Antibody Fv design against a DUF2188 domain-containing protein

The surface this antibody Fv covers consists mostly of beta strands and their connecting loops, with aromatic side chains beside acidic and small polar ones. It belongs to a DUF2188 domain-containing protein from Alphaproteobacteria, and the sequence shown may be one domain of it. All structures and binding effects here are model predictions, so experiments might disagree.

Target: MSRDNLYVEPRQDQWQVRSDNQQGDADLEIFDSKEAAVDAAILSAQNSAKRGRRGHVYVEESNGAFHLEREFEPGRI

Starting Fv: VH: EVKLEESGGGLVQPGRSMKLSCVASGFTITDYDLNWVRQSPEKGLEWIAQIKSKDNKYETYYSDSVKGRFTISRDDSKSSVYLQMKNLRSEDMGIYYCTWGFASKENWGQGTSVTVSS VL: DVVMTQTPLSLPVSLGDQASISCRSSQSVKDPVGNNILHWYLQKPGQSPKLLIHRASNLASGVPDRFSGSGSGTDFTLKISRVEAEDLGVYFCSQNLHYPYTFGGGTKLELK

Predicted complex (target, then binder):
């Protein structure tokens, strides 16, 4: 079962959402707040689950490491 | 501009107490984890303590060298973080920095000097 | 505790030289998603440390591209392609994955 990973990262004064298969900064989604970025990543991970793939949302901590914020299994809303 | 300013250092006798303060300006500290790091000629840079953000319930972490003697705290309404140091030893001597931010944009204050001498 | 070992302790250079500084950790600093939680700092005389590189290879804002970082797991390298006078000072690596966070002993980049 394949997995889609979404990464919520700070970017200067904004927040970005990056996926495993994105290339370059031009493809990044940018948000004014952490909450908006997390909400967008959750929606994307939920859509992955609707398509039969695991969806994981990771959020960057202050030390630079990521924690798993949410996960969605196929066949779950 | 973002600025961190430590204060409260100075000369102290072994076994006594001292409280350091760090005041942030140009940003709101509520969402950030905050750290104290010290620097001495003998041990170099040494992470001392961390207090987590409000969303992480202000959890605290300490190096073993200070656990039980030092207490980190914060007052988000004053944009301040504190380090209460008790039972000071000669090995606690050094320059103390507060730090904040994410790894991609980490900020350090200018430091406050602590001298432990009898 | 994770021990961070930097080599060399002192690195004498001429301006324009390439410089290379090594940092080795006693345990892996790779987080569960594969990021290396290793940071590089420069401390100039009379100043506090300043972030240069985060997560092994990402330049901090305002850091010129003559700086680069590489490595994974336990072995890391900082390189300067052409040393300038403003690059002189003491370089530190740190790992921020395992409590307590730990720093290397420093590498002094200085003129011959």
């Amino acid at each position: 079962m394949s997995r889609d990973n979404l990464y919520v990262e700070p970017r200067q004064d904004q927040w970005q959402v990056r996926s495993d298969n994105q290339q370059g900064d031009a493809d990044l989604e940018i948000f004014d707040s952490k909450e908006a970025a997390v909400d967008a990543a959750i929606l994307s991970a939920q859509n992955s689950a609707k398509r039969g793939r695991r969806g994981h949302v990771y959020v960057e901590e202050s030390n630079g490491a990521f924690h798993l914020e949410r996960e969605f299994e196929p066949g779950r809303i | 501009e973002v600025k961190l300013e430590e204060s409260g250092g100075g000369l102290v006798q072994p076994g006594r107490s001292m409280k350091l303060s760090c005041v942030a300006s140009g940003f709101t500290i509520t969402d950030y984890d905050l750290n104290w790091v010290r620097q001495s000629p003998e041990k170099g840079l040494e992470w001392i303590a961390q207090i987590k953000s409000k969303d992480n319930k202000y959890e605290t972490y300490y190096s073993d060298s200070v656990k039980g003697r030092f207490t980190i705290s914060r007052d988000d309404s004053k944009s301040s973080v504190y380090l209460q140091m008790k039972n000071l030893r000669s090995e606690d001597m050094g320059i103390y920095y507060c730090t904040w931010g994410f790894a991609s944009k980490e900020n350090w204050g200018q430091g406050t000097s602590v001298t432990v001498s009898s | 505790d994770v021990v961070m070992t930097q080599t060399p302790l002192s690195l004498p250079v001429s301006l324009g030289d390439q410089a290379s500084i090594s940092c080795r950790s006693s345990q892996s600093v790779k987080d569960p998603v594969g990021n290396n939680i290793l940071h590089w700092y420069l401390q100039k005389p009379g100043q506090s440390p300043k972030l240069l590189i985060h997560r092994a290879s990402n330049l901090a804002s305002g850091v010129p591209d003559r700086f680069s970082g590489s490595g994974s797991g336990t072995d890391f390298t900082l390189k300067i392609s052409r040393v300038e006078a403003e690059d002189l000072g003491v370089y530190f690596c740190s790992q921020n994955l395992h409590y307590p966070y730990t720093f290397g002993g420093g590498t002094k980049l200085e003129l011959k």

Numbering is sequential along each chain and follows no antibody scheme. Binder residues are marked heavy or light, and all others are the target's. Each mutant is compared with the parent sequence, the best design up to that point.

1. Heavy p.Asp33Asn / light p.Ile37Leu changes an aspartate that hydrogen-bonds to Ser62 and an isoleucine resting on Asn63 and Ala65. Predicted binding is greatly reduced, and no reliable pose emerges. Both substitutions are conservative, so this target loop may be sensitive to charge, shape or both.

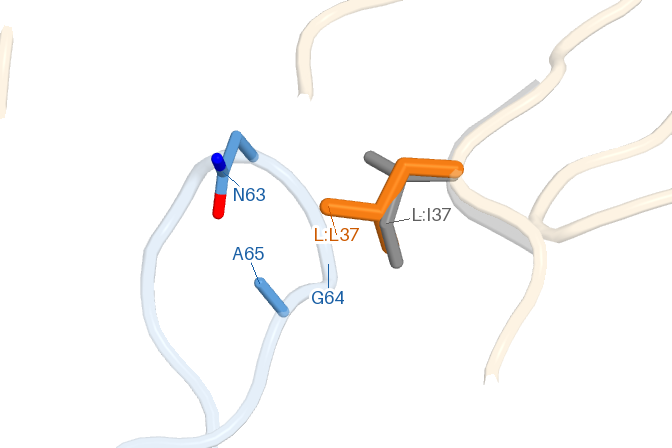
Light p.Ile37Leu is overlaid on the parent pose, with the old side chain gray, the new one orange, and target Asn63, Gly64 and Ala65 blue. Here and below, any dashes link polar atoms that lie close in one sampled model; the text goes by what most predictions agree on, which may be fewer bonds.

2. In heavy p.Gly101Lys / light p.Pro32Val, the glycine only grazes Ser62 and the proline has no steady contact. The mutant outperforms in silico and becomes the parent sequence. Light Val32 meets Tyr58, while heavy Lys101 merely brushes Ser62 and Asn63. Elsewhere, heavy Ala103 reaches Pro10 and light Val33 reaches Tyr7, although heavy Phe102 leaves Glu60, Glu61 and Ser62, and heavy Asp33 nears the like-charged Glu61. Added nonpolar packing may explain the gain, but neither substitution is isolated.

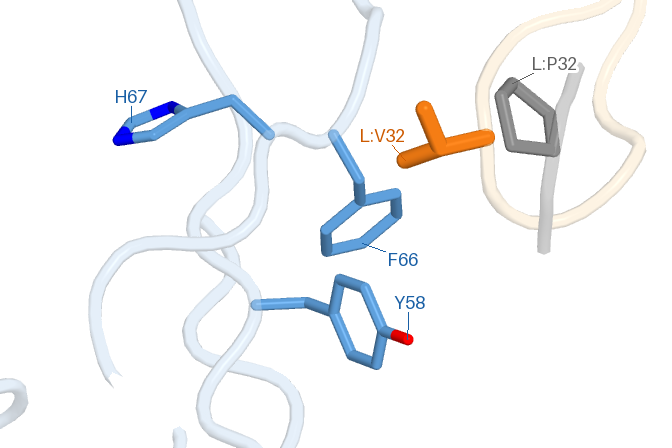
Light p.Pro32Val is shown with Tyr58, Phe66 and His67.

3. Heavy p.Asp33His / light p.Ile37Pro replaces the aspartate bonded to Ser62 and the isoleucine lying against Ala65. It underperforms badly in silico, with no credible placement. Histidine may fit poorly beside Ser62, or proline may distort CDR-L1.

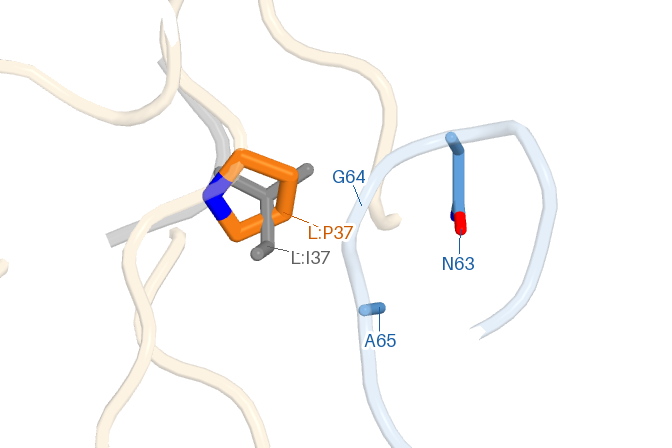
Light p.Ile37Pro is overlaid on the parent pose near Asn63, Gly64 and Ala65.

4. Heavy p.Phe102Lys / light p.Asn96Ala removes a CDR-H3 ring touching Pro10, Gln12, Asp13 and Trp15, and an asparagine whose backbone bonds to Asn63. The pair is predicted to boost binding and is carried forward. Heavy Lys102 retains Pro10 and Trp15 and hydrogen-bonds to the Gln12 backbone, while light Ala96 keeps the backbone bond. Heavy Asn56 gains a bond to Lys34 and light Val32 reaches His67, but the salt bridge from heavy Lys105 to Asp13 and some packing are lost. Lysine may suit this site because it combines a nonpolar stem with a hydrogen-bonding tip.

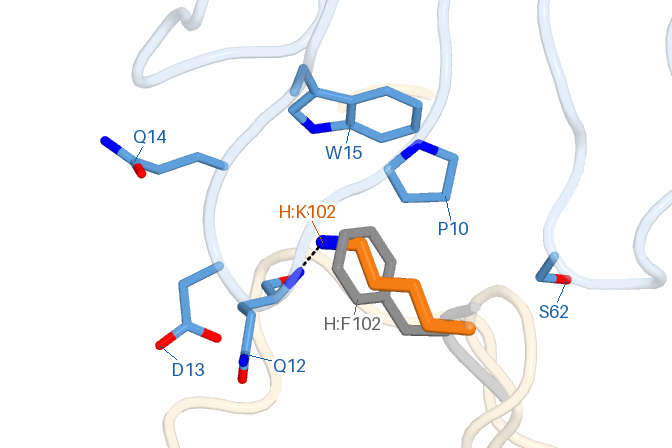
Heavy p.Phe102Lys is shown with Pro10, Gln12, Asp13 and Trp15.

5. Heavy p.Lys101His / light p.Asp31Asn / light p.Tyr101Trp alters a lysine against Asn63, an aspartate that touches Ala65 and bonds to the Phe66 backbone, and a tyrosine grazing Asn63. Predicted binding falls sharply, leaving no dependable pose. Asparagine is a weaker hydrogen-bond acceptor than aspartate, which may matter, though any of the three substitutions could be responsible.

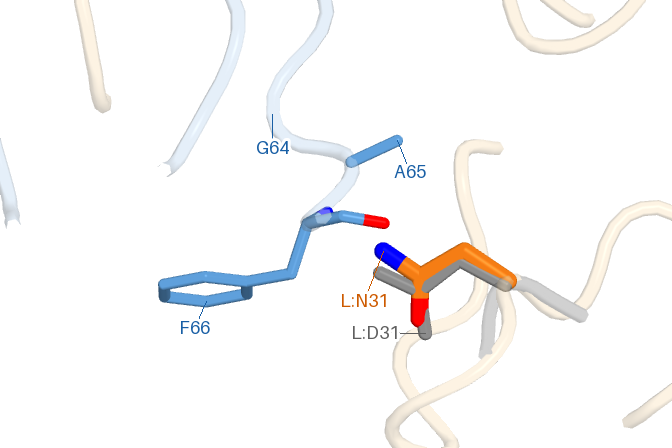
Light p.Asp31Asn is overlaid on the parent pose near Gly64, Ala65 and Phe66.

6. Heavy p.Lys101Asn / light p.Val32Ile / light p.Ala96Val changes two residues contacting Asn63, plus the valine on Tyr58, Phe66 and His67. Predicted binding is essentially unchanged, and the parent sequence stays. Light Val96 adds packing against Asn63, but heavy Asn101 leaves that residue and light Ile32 loses His67. Hydrogen bonds elsewhere are both made and broken, so the effects may cancel.

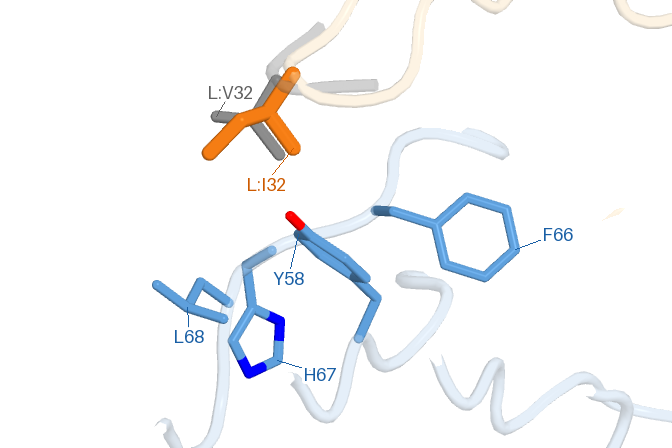
Light p.Val32Ile is shown with Tyr58, Phe66, His67 and Leu68.

7. In light p.Arg55Phe / light p.Ala96Tyr / light p.Tyr101Lys, the CDR-L2 arginine forms a salt bridge with Glu60 and bonds to the Gly64 backbone, while the other two residues adjoin Asn63. The combination is predicted to diminish binding severely and gives no reliable complex. Phenylalanine can make neither of the arginine's polar contacts, and the bulky light Tyr96 may also crowd the loop.

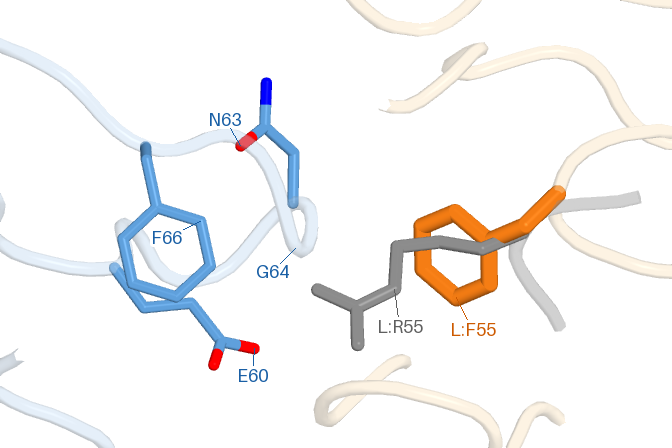
Light p.Arg55Phe is shown with Glu60, Asn63, Gly64 and Phe66.

8. Light p.Val32Lys / light p.Arg55Leu exchanges the valine on Tyr58, Phe66 and His67 and the arginine paired with Glu60. This mutant underperforms by a wide margin in silico. Light Lys32 finds no steady partner, and light Leu55 only rests against Gly64, without the salt bridge or hydrogen bond. Both sites appear chemically mismatched, with a charge offered to aromatic rings and a hydrocarbon to an acid.

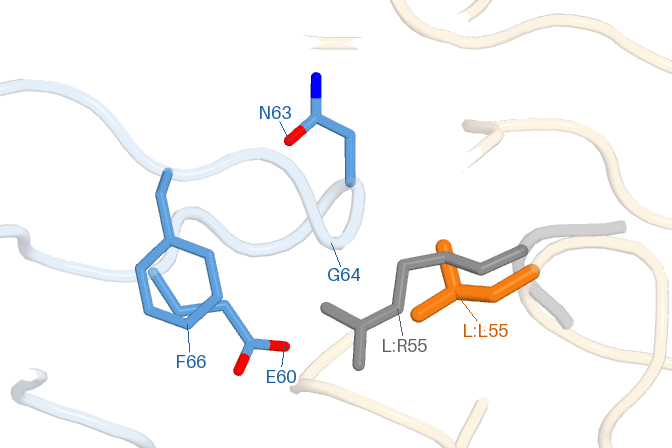
Light p.Arg55Leu is shown with Glu60, Asn63, Gly64 and Phe66.

9. Heavy p.Lys52Arg / light p.Asp31Asn involves a CDR-H2 lysine salt-bridged to Glu61 and the aspartate bonded to the Phe66 backbone. Predicted binding is greatly reduced, and the pose is uncertain. Sharing light Asn31 with mutant 5 makes that residue a suspect, although the larger arginine may also fit poorly.

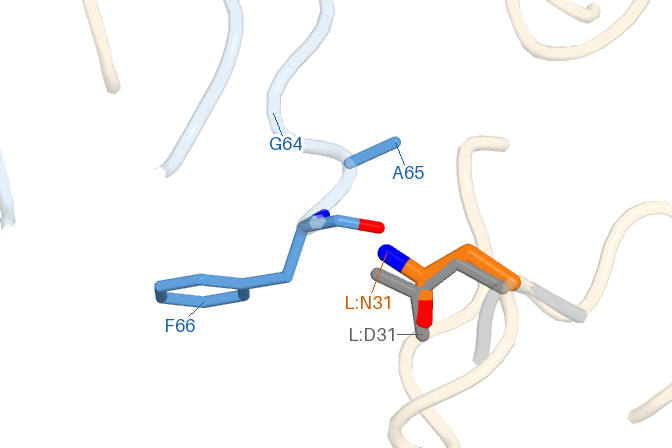
Light p.Asp31Asn is overlaid on the parent pose beside Gly64, Ala65 and Phe66.

10. Heavy p.Asp55Tyr / light p.Asn35Thr replaces an aspartate against Lys34 and an asparagine skimming Gly64 and Phe66. The mutant underperforms in silico. Heavy Tyr55 spreads over Lys34, Glu35 and Val38 and bonds to Glu69, but heavy Asn56 switches from Lys34 to Glu61, and light Val32 loses His67. The wider contact may not repay the loss of negative charge near Lys34.

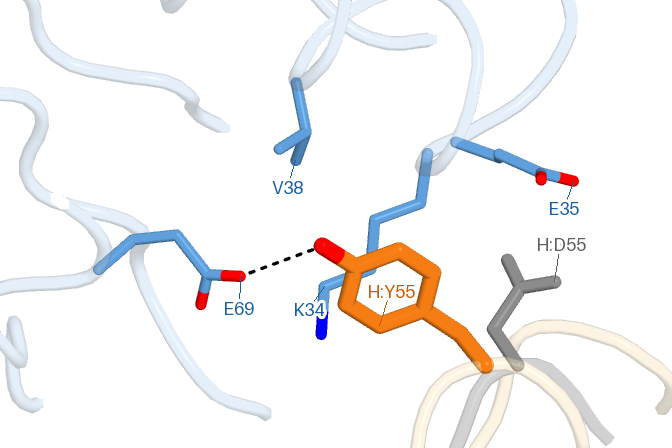
Heavy p.Asp55Tyr is shown with Lys34, Glu35, Val38 and Glu69.

11. With heavy p.Tyr32Leu / heavy p.Lys101Arg, a tyrosine brushing Asp13 and the lysine against Asn63 are exchanged. Predicted binding stays about level, so neither substitution is kept. Heavy Leu32 has no steady contact, and heavy Arg101 bonds to the Ser62 backbone, apparently trading one modest contact for another.

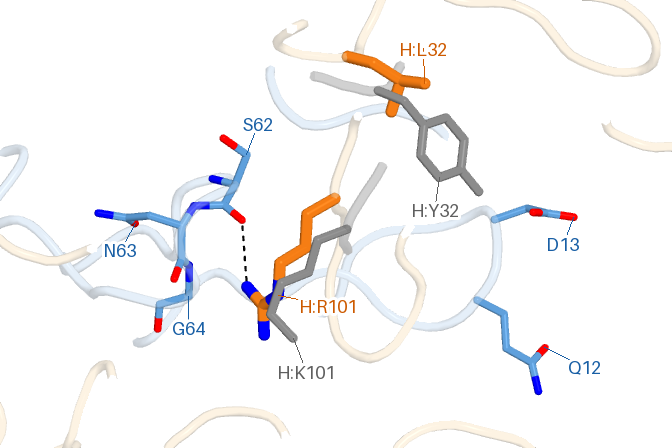
Heavy p.Tyr32Leu / heavy p.Lys101Arg is shown with Asp13, Ser62 and Asn63.

12. Light p.Val33Pro / light p.Arg55Leu changes a valine on Tyr58 and Phe66 and the arginine holding Glu60 and Gly64. A steep loss of binding is predicted, with no trustworthy pose. As in mutants 7 and 8, losing the arginine is a likely cause, and proline may additionally bend CDR-L1.

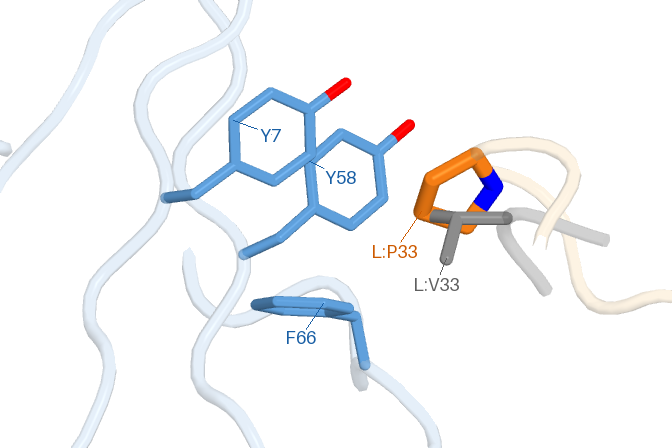
Light p.Val33Pro is overlaid on the parent pose near Tyr7, Tyr58 and Phe66.

13. Light p.Val33Met / light p.Leu97Asn alters the same valine on Tyr58 and Phe66, plus a leucine grazing Asn63 and Ala65. Predicted binding is reduced. Light Met33 keeps Phe66 but trades Tyr58 for Tyr7, while light Asn97 remains peripheral. Compact valine may fit the rings better, though an effect of the asparagine on CDR-L3 cannot be excluded.

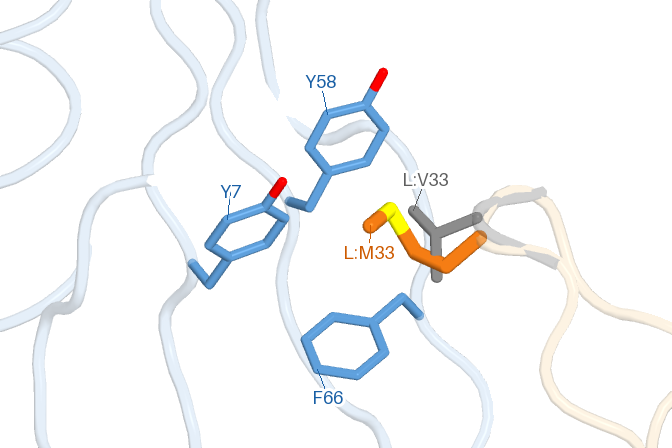
Light p.Val33Met is shown with Tyr7, Tyr58 and Phe66.

14. Heavy p.Asn56Asp / light p.His39Thr / light p.Tyr101Trp replaces an asparagine bonded to Lys34, a histidine bonded to the Asn63 backbone, and the tyrosine grazing Asn63. It outperforms in silico and becomes the parent sequence. Heavy Asp56 forms a salt bridge with Lys34, light Trp101 lies against Asn63, and heavy Ala103 regains Pro10. Together these plausibly outweigh the lost histidine bond and the new acid's proximity to Glu61. Tryptophan's acceptance here makes it a less likely culprit in mutant 5.

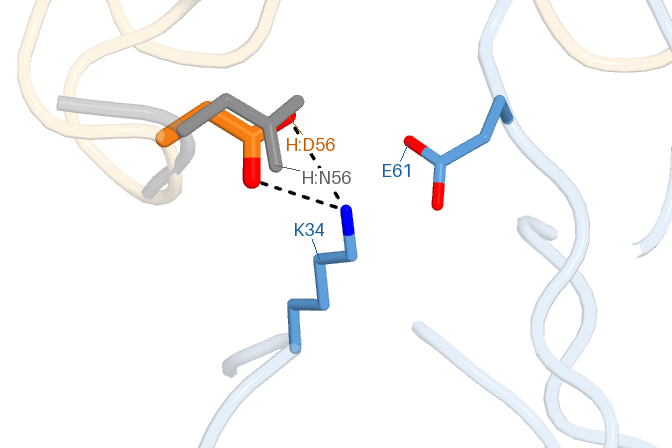
Heavy p.Asn56Asp is shown with Lys34 and Glu61.

15. Heavy p.Asp33Thr / light p.Val32Ile changes the aspartate bonded to Ser62 and the valine on Tyr58, Phe66 and His67. The pair is predicted to diminish binding. Both new residues keep these contacts, and light Ile37 even gains Asn63, so contacts do not explain the decline.

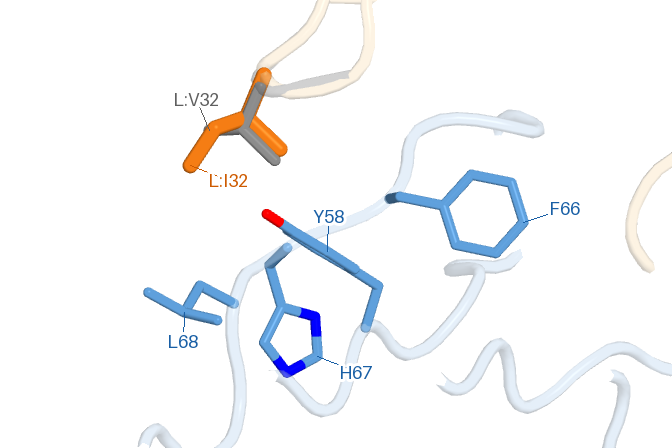
Light p.Val32Ile is shown beside Tyr58, Phe66, His67 and Leu68.

16. Light p.Asp31Asn / light p.Leu97Phe exchanges the aspartate at Ala65 and Phe66 and the leucine skimming Asn63 and Ala65. Predicted binding is sharply reduced, without a reliable pose. Every mutant carrying light Asn31 behaves this way, suggesting that the carboxylate matters, although that substitution is never tested alone.

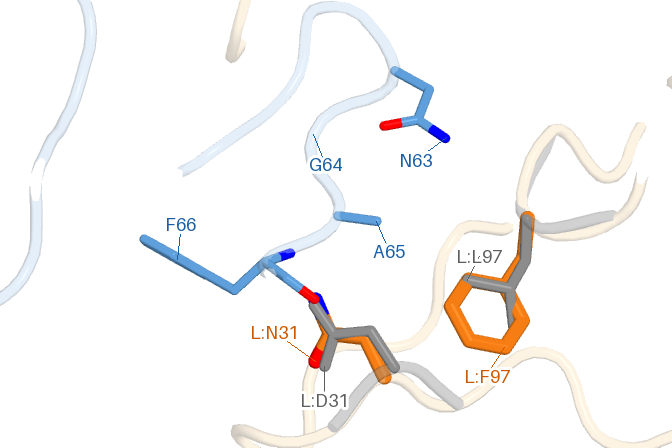
Light p.Asp31Asn / light p.Leu97Phe is overlaid on the parent pose near Asn63, Ala65 and Phe66.

The best design overall is mutant 14, which also carries the substitutions of mutants 2 and 4. It far outperforms the starting Fv in silico, and its interface is predicted with moderate confidence.

Final Fv: VH: EVKLEESGGGLVQPGRSMKLSCVASGFTITDYDLNWVRQSPEKGLEWIAQIKSKDDKYETYYSDSVKGRFTISRDDSKSSVYLQMKNLRSEDMGIYYCTWKKASKENWGQGTSVTVSS VL: DVVMTQTPLSLPVSLGDQASISCRSSQSVKDVVGNNILTWYLQKPGQSPKLLIHRASNLASGVPDRFSGSGSGTDFTLKISRVEAEDLGVYFCSQALHYPWTFGGGTKLELK

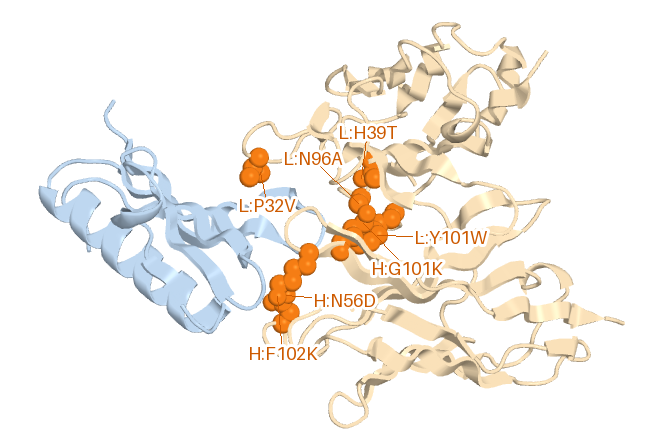
The final complex shows the target in pale blue and the binder in pale orange, with side chains that differ from the start as orange spheres.

The predictions favor a binder that surrounds the target stretch from Glu60 to His67. Its polar contacts come from light Arg55 at Glu60 and Gly64, heavy Lys52 at Glu61, heavy Asp33 at Ser62, and light Asp31 at the Phe66 backbone. The aromatic patch around Tyr58 and Phe66 suits compact nonpolar residues, light Val32 and light Val33, with light Ile37 nearby on Ala65. The favored combinations also place small light Ala96 and broad light Trp101 at Asn63, heavy Lys102 at Pro10, and acids at heavy 55 and 56 beside the helical Lys34.

Because substitutions always come in groups, these individual preferences remain inferences. The predictions argue most consistently against neutralizing light Asp31 or light Arg55. They also discourage replacing heavy Asp33, putting lysine at light 32, or introducing proline at light 33 or 37.